# Designing a nanobody against a putative pre-16S rRNA nuclease

The target is the putative pre-16S rRNA nuclease of Bacteroides fragilis.

Target sequence: MSRIVAIDYGRKRTGIAVSDTMQIIANGLTTVPTHELLDFITNYVKQESVERIIIGLPKQMNNEVSENMKNIEPFVRSLKKRLPDMPVEYVDERFTSVLAHRTMLEAGLKKKDRQNKALVDEISATIILQSYLETKRL

Starting nanobody sequence: QVQLQESGGGLVQAGGSLRLSCAASGTTLGLNNSGWYRQAPGKEREFVATINSVGVEVYADSVKGRFTISRDNAKNTVYLQMNSLKPEDTAVYYCAVTVPRSRGTQYWGQGTQVTVSS

Co-folded model of the target and the binder:
């Protein structure tokens, strides 16, 4: 088996998480400016064995396509051109921001640190990936 | 600097229990993946259990139902409760922490010996 990469795509910042090579557990990798995302992912896949990329699908409570989805589709088209043999899959990301903030609170972070948007994005990507890994293990 | 200190290993009869502890400094365990690996003589190091930043616990099939991982954020410590121990569980047990903000850098403790006799 090889790694799975999860992307929590944002308009300005994108959180990234990766699994271990055995696909057991998710961990955050980094947060990058979104305009650097394509190059970052392309370079990461050249250096690490990656089986699949998953991207959080930003559904709203009423299942309407969010404005952010309009930005995700062009990115995915560019990604598939750069990595034509790499599977890319959308996954549901509802409530990941709430869970990320709860994680930071339970870890004992102070309010200033809990407002760190890059950390929130990174933890959100971890939540997306861990949920995916648990479903896949069934 | 991330430092990990294991304790709680020892000699125990089959069917017995041990609790391993891993105290961390230089990082906040509640934001990281932390867990346990083990290495028996002549074998590769193998995964035992881990708990990630969002509290998800994952176990190797060989220990499911017998081992429990937990984390105490106030003490910055991760535990492995090992019940119903078997001779096959004999190994050096290592604490490991994966730190996201360091590009997934993994830190290891020195290990603690667990020996399960018949």
């Amino acid at each position: 088996m090889s790694r799975i990469v999860a992307i929590d795509y944002g308009r300005k910042r994108t959180g990234i998480a990766v699994s271990d090579t055995m696909q057991i557990i998710a961990n955050g990798l980094t947060t990058v400016p979104t305009h650097e995302l394509l190059d970052f992912i392309t370079n990461y896949v050249k250096q690490e064995s990656v089986e699949r990329i998953i991207i959080g699908l930003p559904k709203q409570m009423n299942n309407e396509v969010s404005e952010n989805m309009k930005n995700i589709e062009p990115f995915v088209r560019s990604l598939k051109k750069r990595l034509p043999d790499m599977p890319v899959e959308y996954v549901d990301e509802r409530f990941t921001s709430v869970l990320a903030h709860r994680t930071m609170l339970e870890a004992g972070l102070k309010k200033k640190d809990r407002q760190n948007k890059a950390l929130v994005d990174e933890i959100s990507a971890t939540i997306i990936l861990q949920s995916y890994l648990e479903t896949k293990r069934l | 600097q991330v430092q990990l200190q294991e304790s709680g290993g020892g000699l125990v009869q089959a069917g017995g229990s041990l609790r391993l502890s891993c105290a961390a400094s230089g990082t906040t365990l509640g934001l990281n993946n932390s867990g346990w690996y083990r290495q028996a003589p002549g074998k590769e190091r193998e995964f035992v259990a881990t708990i990630n930043s969002v509290g998800v616990e994952v176990y190797a099939d060989s220990v499911k139902g017998r081992f429990t991982i937990s984390r105490d954020n106030a003490k910055n410590t991760v535990y492995l409760q090992m019940n119903s121990l078997k001779p096959e569980d004999t190994a050096v047990y290592y604490c490991a922490v994966t730190v996201p903000r360091s590009r997934g850098t993994q830190y290891w403790g020195q290990g603690t010996q667990v020996t399960v006799s018949s």

All structures and outcomes here are computed by a structural model, so they are plausible predictions that no measurement has checked.

## CDR2 and its neighbours

Binder Ser53, in CDR2, only grazes target Thr103 and Thr126. Does Ser53Tyr reduce binding to the target?

Yes, it is predicted to reduce it, and the starting design remains the parent sequence. The mutant has no reliable placement on the target, perhaps because a ring needs more room than these helices leave.

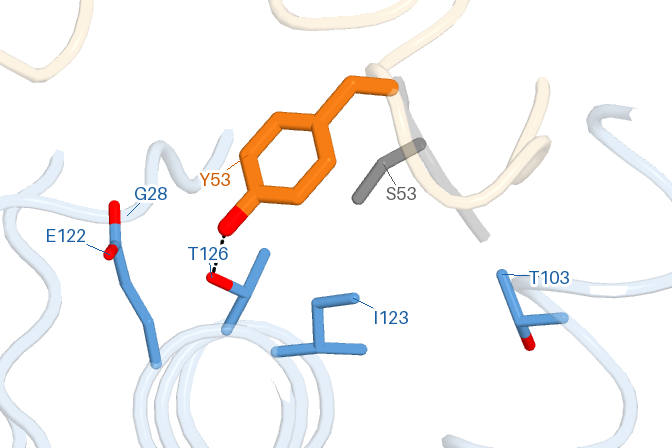
Ser53Tyr near target Thr103, Ile123 and Thr126, with the old side chain gray, the new one orange and target residues blue. The close-ups each come from a single predicted structure, whose polar contacts are dashed; only those that persist from model to model count as bonds in the text.

Binder Val54 rests on target Thr103 and Ile127, and binder Pro100, in CDR3, on target Asn27, Gly28 and Glu122. Binder Thr28 and Ser53 make only glancing contact. Would Thr28Gln + Ser53Asn + Val54Thr + Pro100Leu be a stronger or a weaker candidate?

Weaker, the prediction suggests. No dependable complex emerges. Crowding at binder position 53 or 100 could be responsible, but no change is tested separately.

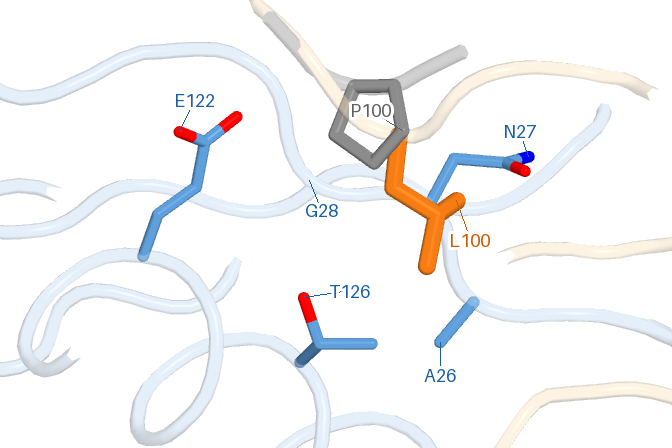
Pro100Leu beside target Asn27, Gly28 and Glu122.

Binder Asn33, Thr50 and Asn52 surround target Ile25, with the asparagines hydrogen-bonding to the target's Ala26 backbone and Gln130, respectively. Can you explain whether Asn33Ser + Thr50Arg + Asn52Tyr + Ser53Ile gains or loses affinity compared with the parent sequence?

It loses predicted affinity, and its position on the target is uncertain. Three larger side chains in CDR2 may disrupt both the packing and the hydrogen bonds.

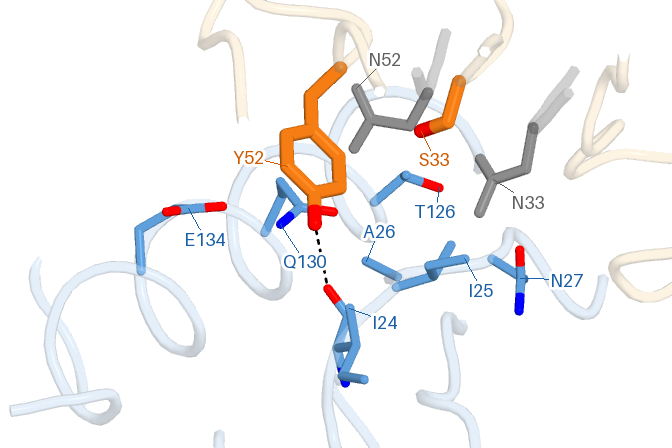
Asn52Tyr and Asn33Ser near target Ile25, Ala26, Asn27 and Gln130.

## CDR1 and the other binding loops

Binder Leu31, in CDR1, lies against target Ala107 and Leu109, while binder Gly104 brushes target Leu29. Does Leu31Ile + Asn52Asp + Pro100Val + Gly104Asp, which also replaces partners of target Gln130 and Glu122, reduce binding?

Yes, modelled binding falls, with no clear bound arrangement. Two new negative charges may be costly to bury, though the four changes cannot be separated.

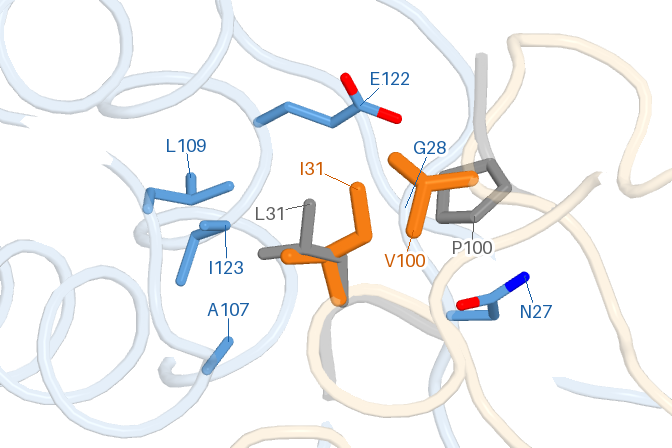
Pro100Val and Leu31Ile, overlaid on the parent's pose, near target Asn27, Ala107, Leu109 and Glu122.

The next mutant alters only the binder leucine touching target Ala107 and Leu109. Would Leu31Tyr be a stronger or a weaker candidate?

Neither; it seems equivalent in the model, and the parent sequence stays. The tyrosine contacts target Leu109 and Leu119 and hydrogen-bonds to target Asp113, but binder Asn73 loses its bond to the backbone of target Glu106. The gain and loss may cancel.

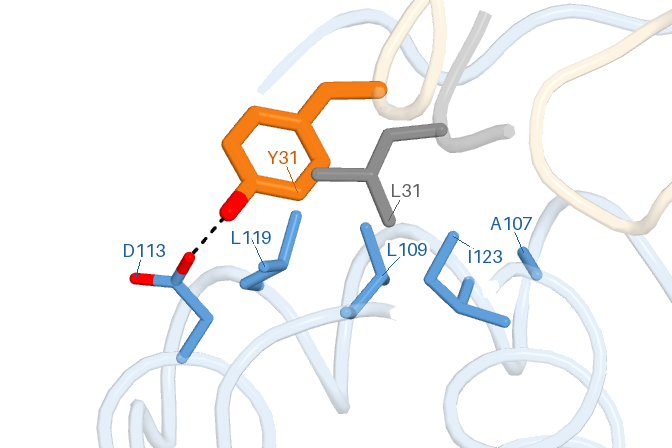
Leu31Tyr among target Ala107, Leu109, Asp113 and Leu119.

Binder Arg101 forms a salt bridge with target Glu122, which binder Pro100 also touches. Binder Gly30 skims target Thr103 and Ala107, and binder Arg103 skims target Leu29, Thr30 and Phe40. Does Gly30Arg + Pro100Leu + Arg101Gly + Arg103Ala gain or lose affinity?

It is computed to lose affinity and cannot be placed with confidence. Removing a proline and adding a glycine next door may leave CDR3 too flexible.

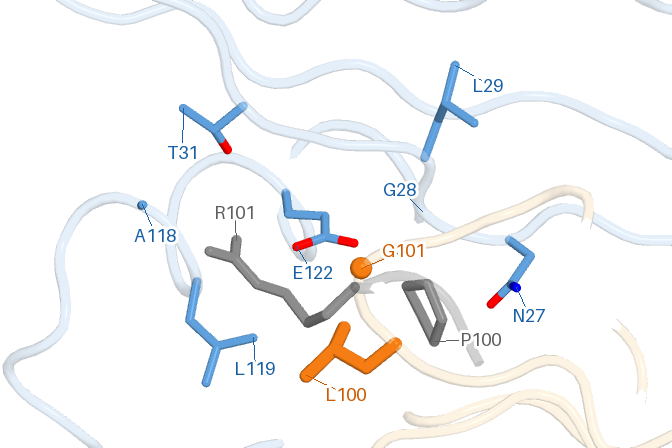
Pro100Leu and Arg101Gly, overlaid on the parent's pose, near target Asn27, Leu119 and Glu122.

Binder Thr50 sits against target Ile25, and binder Val54 against target Thr103 and Ile127. Does Thr50Trp + Val54Ile reduce binding?

No, predicted binding holds, though the pair is not carried forward. The tryptophan hydrogen-bonds to target Asn27, and the isoleucine meets target Thr126, Ile127 and Gln130. The mutant seems to trade old contacts for others of similar worth.

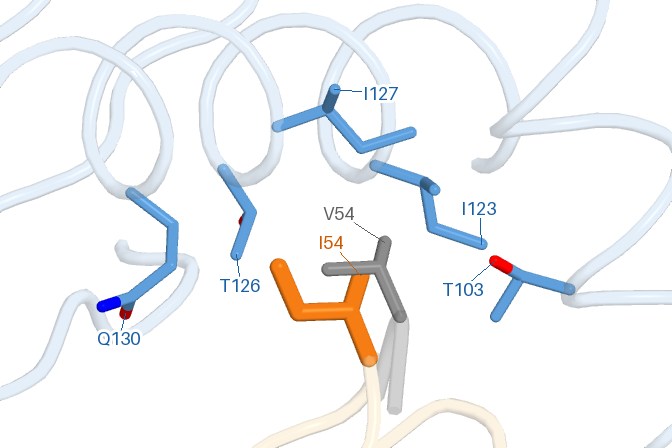
Val54Ile beside target Thr103, Thr126, Ile127 and Gln130.

Binder Thr28 lightly touches target Ala107, while binder Thr50, Val56 and Pro100 lean on target Ile25, Gln130 and Glu122, respectively. Would Thr28Ser + Thr50Ser + Val56Ile + Pro100Thr be a stronger or a weaker candidate?

Weaker, according to the model. Most of these changes are conservative, and without a trustworthy bound structure, contacts cannot explain the loss.

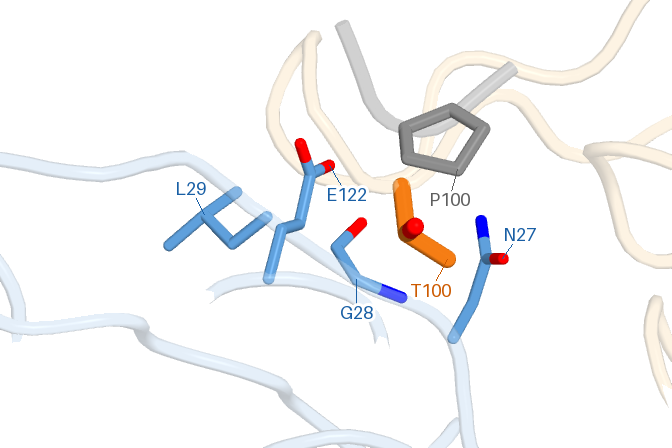
Pro100Thr, overlaid on the parent's pose, near target Asn27, Gly28 and Glu122.

## Around the target helix bearing Glu122

Binder Tyr59 has no lasting contact with the target, whereas binder Arg101 pairs its charge with target Glu122. Can you explain whether Tyr59Phe + Arg101Leu gains or loses affinity?

It gains a great deal of predicted affinity and becomes the parent sequence. Binder Leu101 nestles against target Ala118, Leu119 and Glu122, and its backbone hydrogen-bonds to that glutamate. Binder Thr28 settles onto target Ala107, binder Asn33 gains a bond to target Asn27, and binder Pro100 trades target Gly28 for Leu119.

Covering this nonpolar patch is probably worth more than a salt bridge that competes with water. The contacts point to the leucine, but a contribution from Tyr59Phe cannot be excluded.

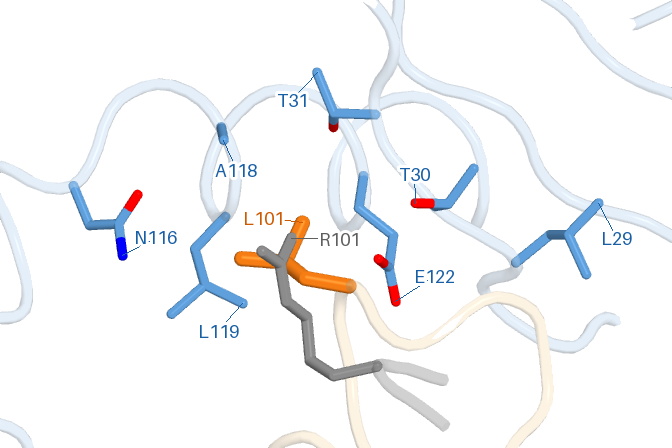
Arg101Leu beside target Ala118, Leu119 and Glu122.

In this parent, binder Leu31 touches target Met104, Ala107, Leu109 and Leu119, and binder Asn33 bonds to target Asn27. Binder Val56 meets target Ile25 and Gln130, and binder Pro100 meets target Leu119. Does Leu31Ile + Asn33Ser + Val56Thr + Pro100Ser reduce binding?

No, it increases predicted binding, and all four changes join the parent sequence. Binder Ile31 exchanges target Ala107 for Ile123, binder Ser33 and Thr56 keep their predecessors' partners, and binder Ser100 hydrogen-bonds to target Glu122. A small hydroxyl donor suits a carboxylate and may explain part of the gain. Leu31Ile and Asn33Ser also appear in earlier losing mutants, so a group's result is no verdict on each member.

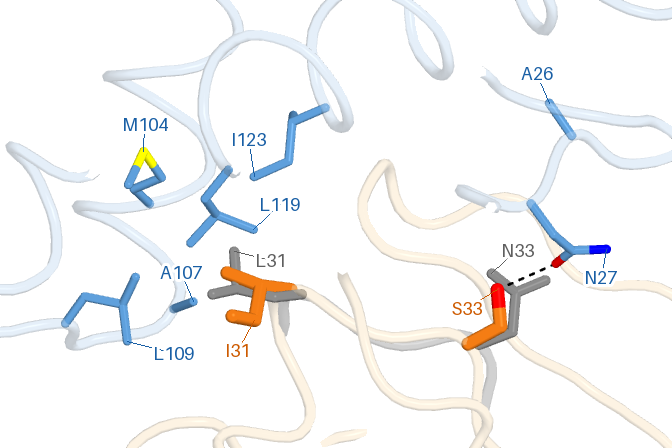
Leu31Ile and Asn33Ser near target Asn27, Met104, Leu109, Leu119 and Ile123.

Binder Ser53 still just reaches target Thr103 and Thr126, and binder Ser102 grazes target Leu29. Would Ser53Tyr + Ser102Asn be a stronger or a weaker candidate than the updated parent sequence?

Much weaker, the model suggests, with no convincing placement. Since Ser53Tyr alone is unfavorable in the starting design, its ring is the likelier cause.

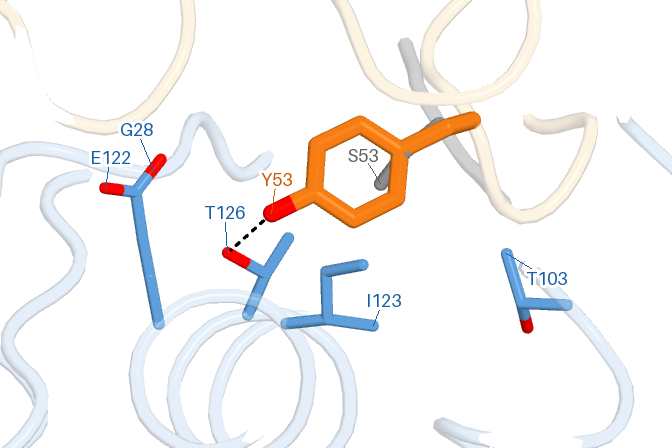
Ser53Tyr near target Thr103, Glu122, Ile123 and Thr126.

## Around target Gln130 and the Ala26 strand

Binder Asn52 touches target Ile25 and hydrogen-bonds to the target's Ala26 backbone and Gln130. Beside it, binder Ser53 skims the helices and binder Thr56 shares target Ile25 and Gln130, while binder Ile31 covers the patch around target Leu109. Does Ile31Met + Asn52Ile + Ser53Tyr + Thr56Gly gain or lose affinity?

Its computed affinity drops sharply, and the bound arrangement is unresolved. An isoleucine side chain cannot make the asparagine's hydrogen bonds, although Ser53Tyr might account for the loss by itself.

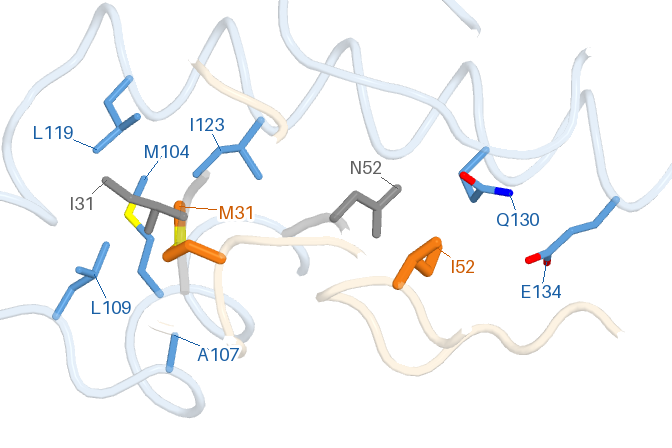
Ile31Met and Asn52Ile near target Met104, Leu109, Leu119 and Gln130.

Binder Arg103 lies on target Thr30 and Phe40, and its backbone hydrogen-bonds to that of target Leu29. Does Arg103Tyr reduce binding?

No, binding is expected to hold, and the parent sequence keeps its arginine. The tyrosine preserves the backbone bond and rests on target Leu29 and Phe40. That bond needs no particular side chain, which may explain the tolerance.

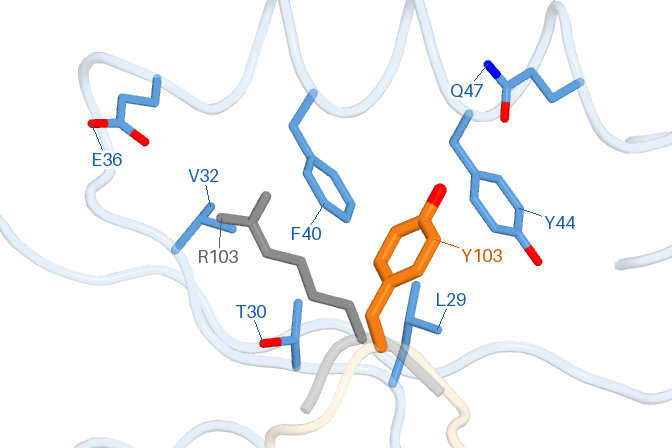
Arg103Tyr beside target Leu29, Thr30 and Phe40.

Binder Val54 now leans on target Gln130, while binder Ser53 remains in faint contact with target Thr103 and Thr126. Would Ser53Asn + Val54Trp be a stronger or a weaker candidate?

Far weaker, by prediction. The tryptophan reaches target Ile127 and Gln130, and the asparagine only brushes target Thr103, Ile123 and Thr126. These contacts do not explain so large a loss, though excess bulk at either position might.

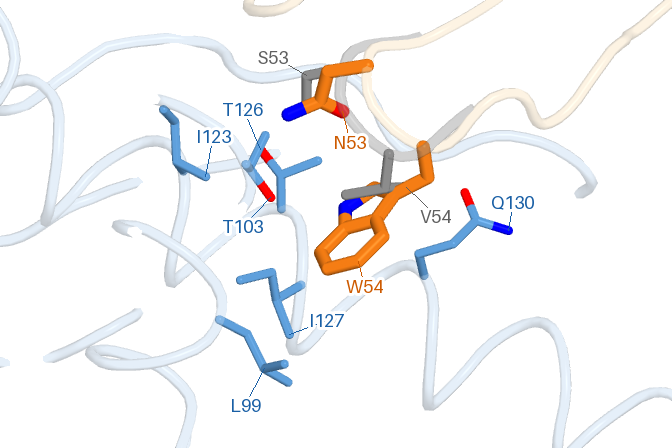
Val54Trp and Ser53Asn near target Thr103, Thr126, Ile127 and Gln130.

The same binder valine, against target Gln130, can be replaced alone. Can you explain whether Val54Leu gains or loses affinity compared with the parent sequence?

It gains predicted affinity and is carried forward. The leucine spans target Thr126, Ile127 and Gln130, probably covering more helix without tryptophan's bulk. Isoleucine reaches the same residues with no net gain, but in an earlier parent and alongside Thr50Trp, so either shape or context could make the difference.

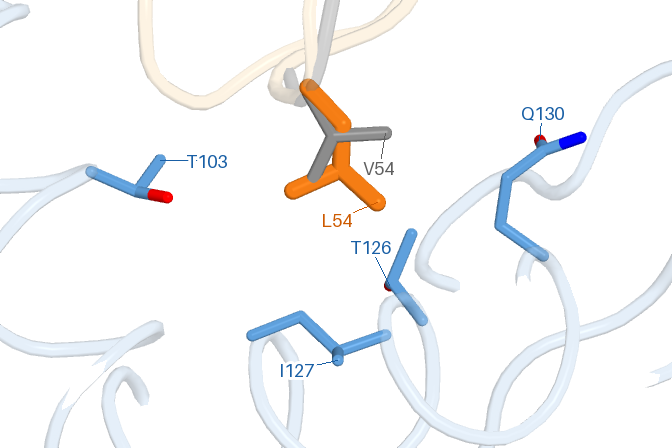
Val54Leu beside target Thr126, Ile127 and Gln130.

## The whole interface

The best design overall carries Leu31Ile + Asn33Ser + Val54Leu + Val56Thr + Tyr59Phe + Pro100Ser + Arg101Leu. It is predicted to bind far better than the starting nanobody, with a confidently modelled interface.

Final sequence: QVQLQESGGGLVQAGGSLRLSCAASGTTLGINSSGWYRQAPGKEREFVATINSLGTEVFADSVKGRFTISRDNAKNTVYLQMNSLKPEDTAVYYCAVTVSLSRGTQYWGQGTQVTVSS

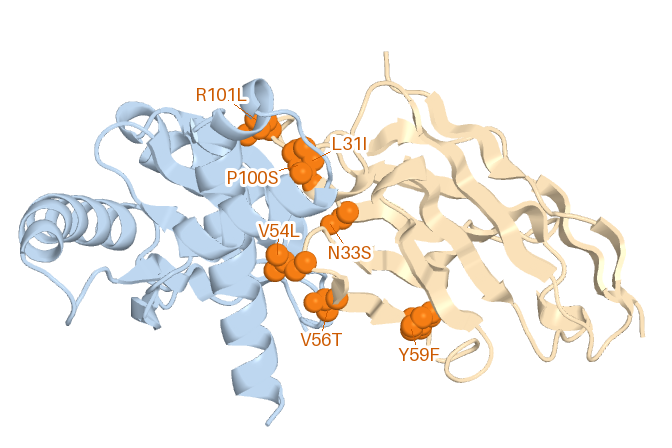
The final complex, with the target pale blue, the binder pale orange and side chains that differ from the start as orange spheres.

The predictions favor medium-sized nonpolar side chains against the target's helices and adjoining loop: binder Leu101 on target Ala118 and Leu119, binder Ile31 on target Leu109 and Leu119, and binder Leu54 on target Thr126, Ile127 and Gln130. Of these, only Leu54 shows its benefit as a single change.

They also favor compact hydrogen-bonding residues: binder Ser33 for target Asn27, binder Asn52 for target Ala26 and Gln130, and binder Ser100 for target Glu122, which appears to need no salt bridge. Binder Thr50, Thr56 and Val58 cover target Ile25, and framework Asn73 on the binder bonds to the backbone of target Glu106. Binder positions 31 and 103 each tolerate tyrosine without gaining from it.

The main thing the predictions disfavor is enlarging binder Ser53, since every mutant that does so fares worse, although only tyrosine is tested alone. Replacing binder Asn52, placing tryptophan at position 54, or putting leucine, valine or threonine at position 100 also looks unfavorable, on the weaker evidence of combined changes.